# Shaping a nanobody against a Fido domain-containing protein

Target, a bacterial Fido domain-containing protein: MNWRSVDIELAITIHRVIIKRAGTKAGIRDFALLHSALERPKATYSGRDLYPTIFTKAAGLMQSLCLNHPFTDGNKRTAWAVTHKFLWDNGYHLKSSRMEAADFMVFVDNQKPDIKEISSWLKSHSTNFLKRGATSY

Starting nanobody, numbered sequentially along the chain: QVQLVESGGGLVQAGGSLRLSCAASGSISGIISMGWYRQAPGKQRELVATITPGGSTYYADSVKGRFTISRDNAKNTVYLQMNSLKPEDTAVYYCRHDKFVDFGFEAYWGQGTQVTVSS

Binding was never measured here, and every structure and outcome comes from computation.

## CDR3 and CDR1

Is the D102W variant better, worse or the same as the baseline, our starting nanobody, at binding the target?

Prediction: Far worse. D102, in the binder's CDR3, forms a salt bridge with target R98. Tryptophan replaces that negative charge with a bulky neutral ring, and the variant cannot be placed reliably on the target. Lost charge pairing, added bulk or both may be responsible.

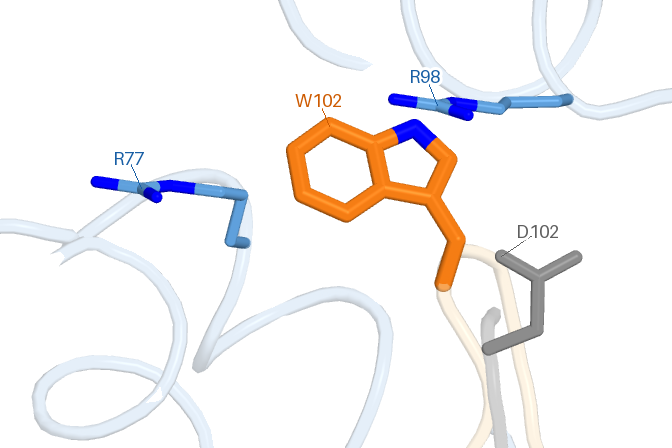
D102W near target R77 and R98, with the old side chain in gray, the new one in orange and target residues in blue. These views use one predicted model apiece and draw its polar contacts as dashes; only those that persist from model to model count as bonds in the text.

Can G30S be regarded as beneficial for engaging the target?

Prediction: No, it is about neutral. G30, in CDR1, only grazes target V17 and R21, and serine grazes just R21. Elsewhere, binder Q44 loses contact with target G133, and binder T50 loses its hydrogen bond to target R4. Neither position 30 nor those contacts seem to carry much weight, and the baseline stands.

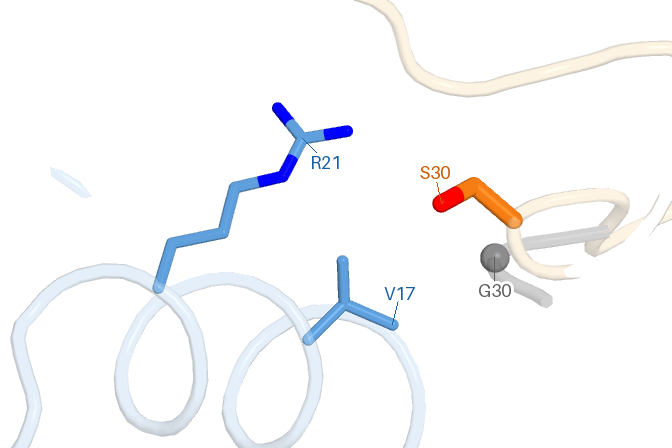
G30S beside target V17 and R21.

Should the F105P variant bind worse than the baseline?

Prediction: Yes, far worse. The ring of F105, in CDR3, nestles among target I14, H84, K85 and W88. With proline, no dependable complex emerges. Proline offers much less nonpolar surface, restricts the backbone and lacks an amide hydrogen, so it could disturb both packing and loop shape.

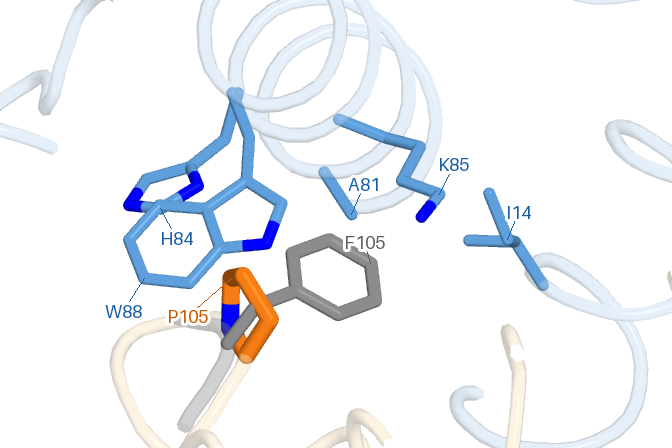
F105P, laid onto the earlier design's pose, with target I14, A81, H84, K85 and W88.

Does D98F make the binder less effective?

Prediction: Yes, far less effective. Binder D98, in CDR3, forms a salt bridge with target K85 and both touches and hydrogen-bonds to target W88. It also lies near the like charge of target D89. Phenylalanine removes that possible repulsion but can make neither polar bond, and the binding mode becomes uncertain. The aspartate's partners appear to outweigh its awkward neighbor.

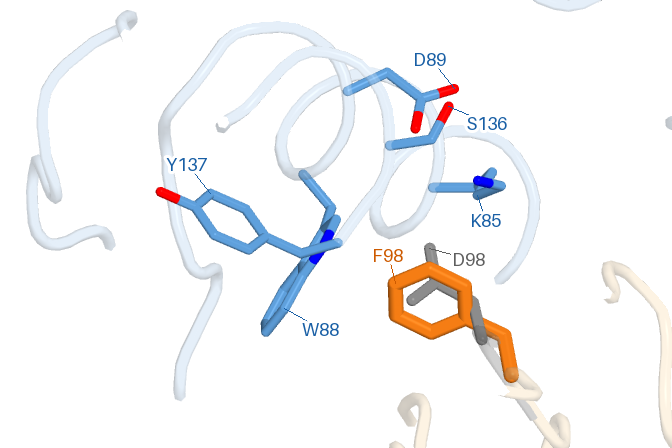
D98F with target K85, W88, D89, S136 and Y137.

How does F100L compare with the baseline: better, worse or the same?

Prediction: Better. F100, in CDR3, rests against target V17, I18 and A81, while its backbone hydrogen-bonds to target R21. Leucine keeps all but the A81 contact. In the framework, Q44 and W109 lose touch with target G133 and Y137, respectively. Leucine suits a nonpolar patch, but the contacts do not explain its advantage. F100L enters the baseline.

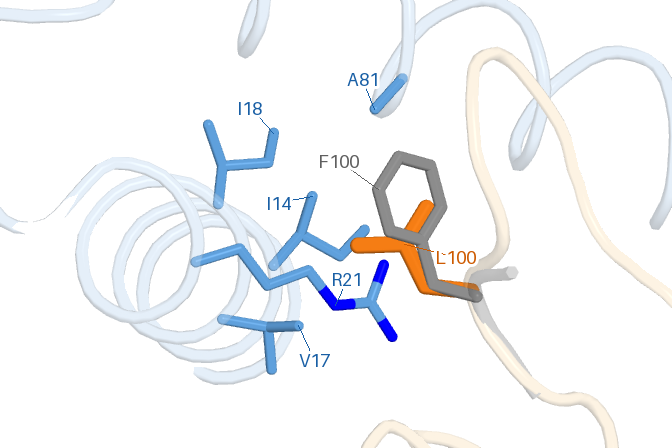
F100L among target I14, V17, I18, R21 and A81.

## CDR2 and the target helix bearing E9

Is G54Y beneficial for engaging the target?

Prediction: No, it is detrimental. The backbone of binder G54 hydrogen-bonds to target E9. Tyrosine leans against target E9 and T13, but the hydrogen bond disappears, as does the contact between binder P53 and target T13. Binder W109 regains target Y137, which is not enough. Glycine probably lets this loop approach the helix in a way that tyrosine hinders.

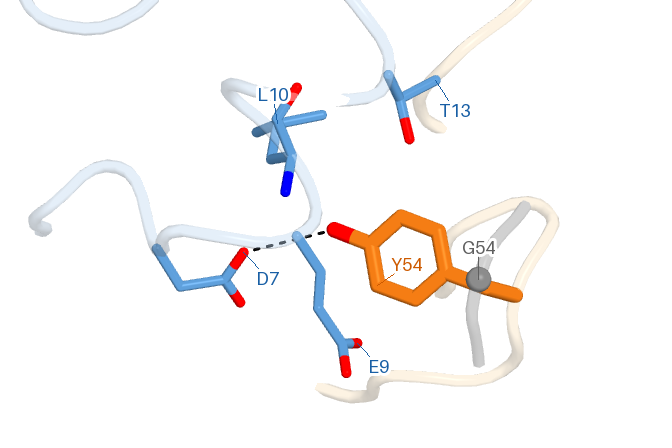
G54Y near target D7, E9, L10 and T13.

## The middle of CDR3

Would you expect the D102E variant to bind worse than the baseline?

Prediction: No, about the same. Glutamate preserves the salt bridge to target R98, and its longer chain also lies against that arginine. Together with D102W, this suggests that negative charge matters more here than exact reach. The baseline retains D102.

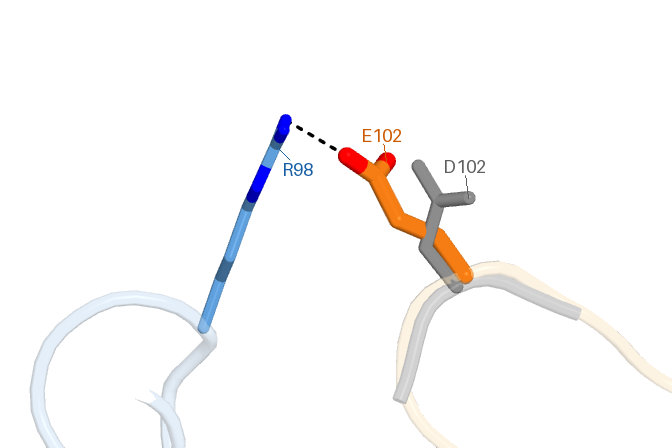
D102E facing target R98.

Does F103I leave the binder less effective?

Prediction: No, more effective. In the current baseline, binder F103 touches only target R98. Isoleucine holds that contact, adds target S97 and restores a backbone hydrogen bond to target W80 that the starting design had. A compact, branched side chain may help the backbone settle against the target. F103I joins F100L in the baseline.

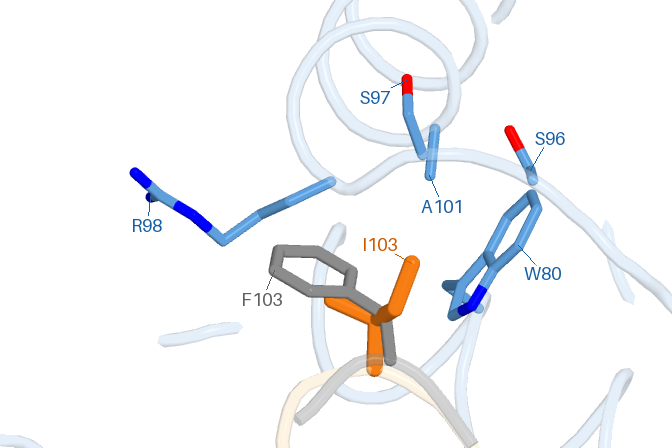
F103I with target W80, S96, S97, R98 and A101.

Is the I103Y variant better, worse or the same?

Prediction: Worse. Tyrosine meets target R98 and A101, but gives up target S97 and the backbone hydrogen bond to target W80. Binder R96 picks up target W88, while binder I32 loses target I14. Both aromatic residues now trail isoleucine at this position, which supports the idea that a ring fits less comfortably here.

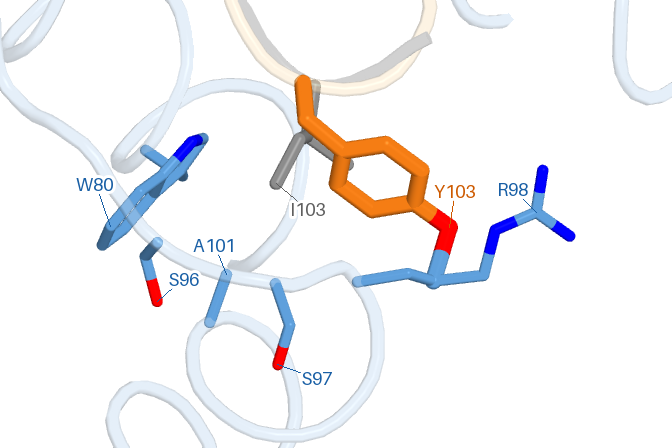
I103Y with target W80, S96, S97, R98 and A101.

Can L100S be counted as a benefit for binding?

Prediction: No, it is severely detrimental. Binder L100 covers target V17 and I18 and hydrogen-bonds to target R21 through its backbone. Serine could in principle keep that bond, yet the variant finds no convincing position on the target. A small polar side chain probably leaves the greasy patch uncovered.

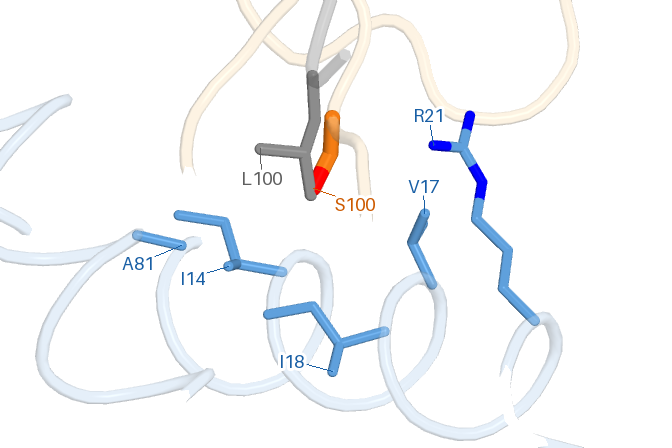
L100S near target I14, V17, I18, R21 and A81.

Should G104S bind worse than the baseline?

Prediction: No, about the same. Binder G104 only brushes target H84, whereas serine makes fuller contact with it. Binder L100 also gains target A81, and the I103 side chain reaches target W80. There seems to be room for a small side chain, but added contacts need not improve a design. G104 stays.

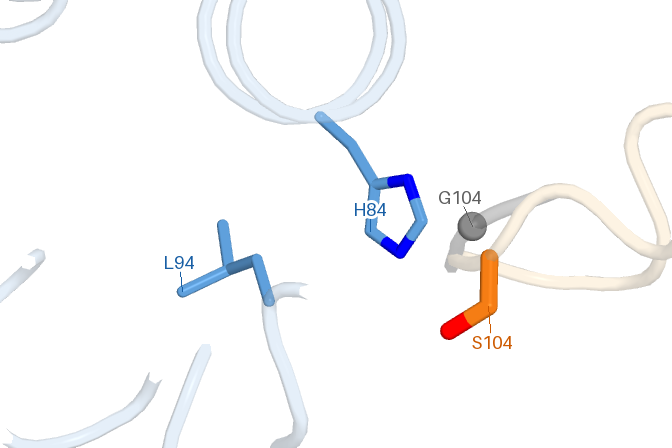
G104S beside target H84 and L94.

## CDR1 near target L10 and K85

Does S33L make the binder less effective?

Prediction: Yes, less effective. Binder S33 skims target K85, and leucine makes only glancing contact with target K85 and L10. Binder I32 gains target V17, but binder D98 loses both its hydrogen bond and its packing with target W88. The larger residue may unsettle CDR3 while offering little itself.

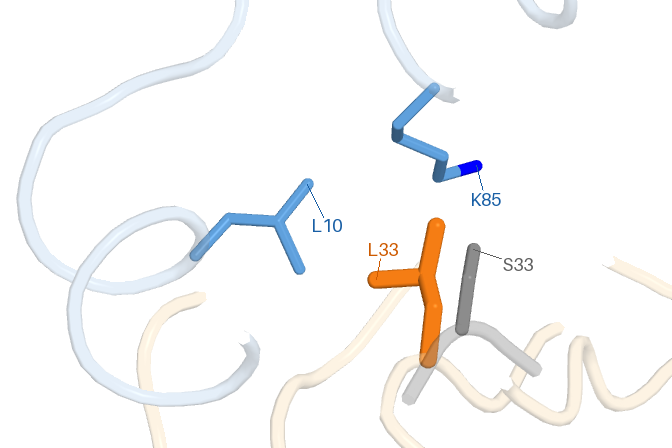
S33L near target L10 and K85.

Does I32V bind better, worse or the same as the baseline?

Prediction: Far better. Binder I32 touches target L10, T13, I14 and K85. Valine, one carbon smaller, keeps all but K85. In CDR3, the I103 side chain gains target W80 and F105 gains a backbone hydrogen bond to target H84, although D98 no longer lies snugly against target W88. The trim may let both loops seat better, though these modest changes hardly explain so large a gain. I32V is carried into the baseline.

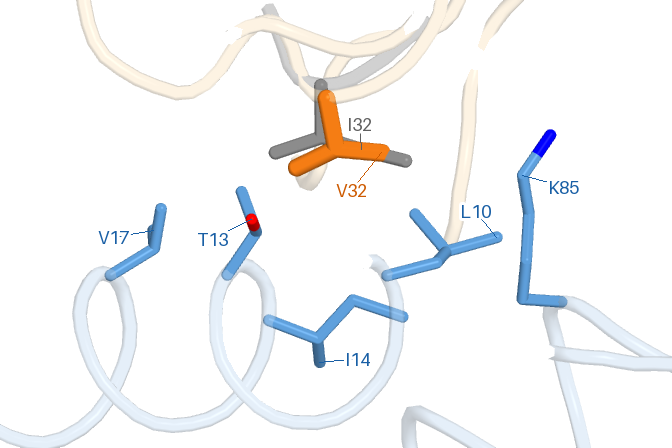
I32V among target L10, T13, I14, V17 and K85.

## CDR3 around target H84

Is F105I beneficial for engaging the target?

Prediction: No, it is detrimental. Isoleucine retains the contacts with target H84, K85 and W88 and the backbone bond to H84, but no longer reaches target I14. Binder V32 also loses target L10 and T13. A hydrogen bond from binder T50 to target R4 and a contact from binder A107 to target W88 do not compensate. As with proline, the likely lesson is that this site needs the reach of phenylalanine's ring.

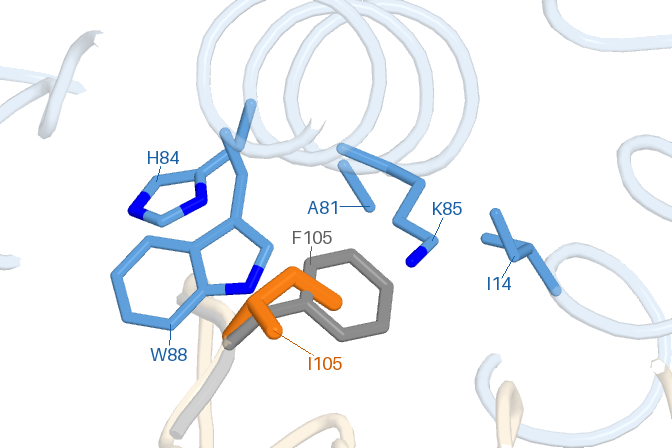
F105I with target I14, A81, H84, K85 and W88.

Should the L100W variant bind worse than the baseline?

Prediction: No, about the same. Tryptophan keeps leucine's contacts with target V17, I18 and A81 and the backbone bond to target R21, and extends to target W80 and H84. Meanwhile, the side chain of binder I103 trades target W80 for S97. The site evidently accommodates a large ring, so size alone cannot explain why leucine outdoes phenylalanine. L100 remains.

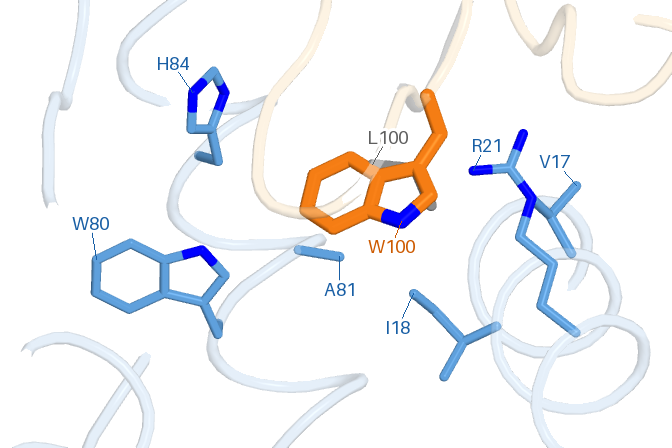
L100W among target V17, I18, R21, W80, A81 and H84.

## The whole interface

The best design overall is I32V+F100L+F103I. It is predicted to bind far better than the starting nanobody, and its modelled interface is confident.

Final sequence: QVQLVESGGGLVQAGGSLRLSCAASGSISGIVSMGWYRQAPGKQRELVATITPGGSTYYADSVKGRFTISRDNAKNTVYLQMNSLKPEDTAVYYCRHDKLVDIGFEAYWGQGTQVTVSS

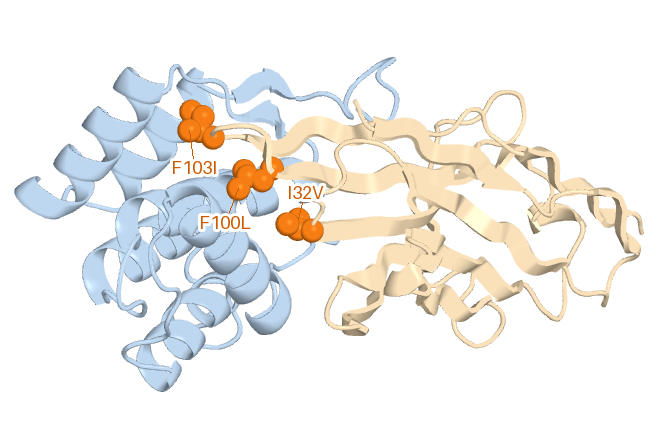
The final complex, with the target in pale blue, the binder in pale orange and the side chains that differ from the start as orange spheres.

The predictions favor a binder whose CDR3 lays nonpolar side chains against the target's helices. Position 100 needs a substantial hydrophobic residue over target V17 and I18, with leucine and tryptophan doing about equally well. Position 105 favors phenylalanine, spanning target I14, H84, K85 and W88. Position 103 prefers isoleucine to phenylalanine or tyrosine beside target W80 and R98. Backbone hydrogen bonds from binder positions 100, 103 and 105 to target R21, W80 and H84, respectively, accompany this packing.

Acidic residues are favored alongside: aspartate at binder position 98 for target K85 and W88, and aspartate or glutamate at 102 for target R98. In the other loops, the predictions favor small residues: valine at 32 against target L10, T13 and I14, serine at 33, and glycine at 54, whose backbone bonds to target E9. Binder positions 30 and 104 accept serine without clear gain.

The swaps to avoid, according to these predictions, are those that replace either acid with an aromatic ring, put serine at 100 or proline or isoleucine at 105, or add bulk at 33 or 54.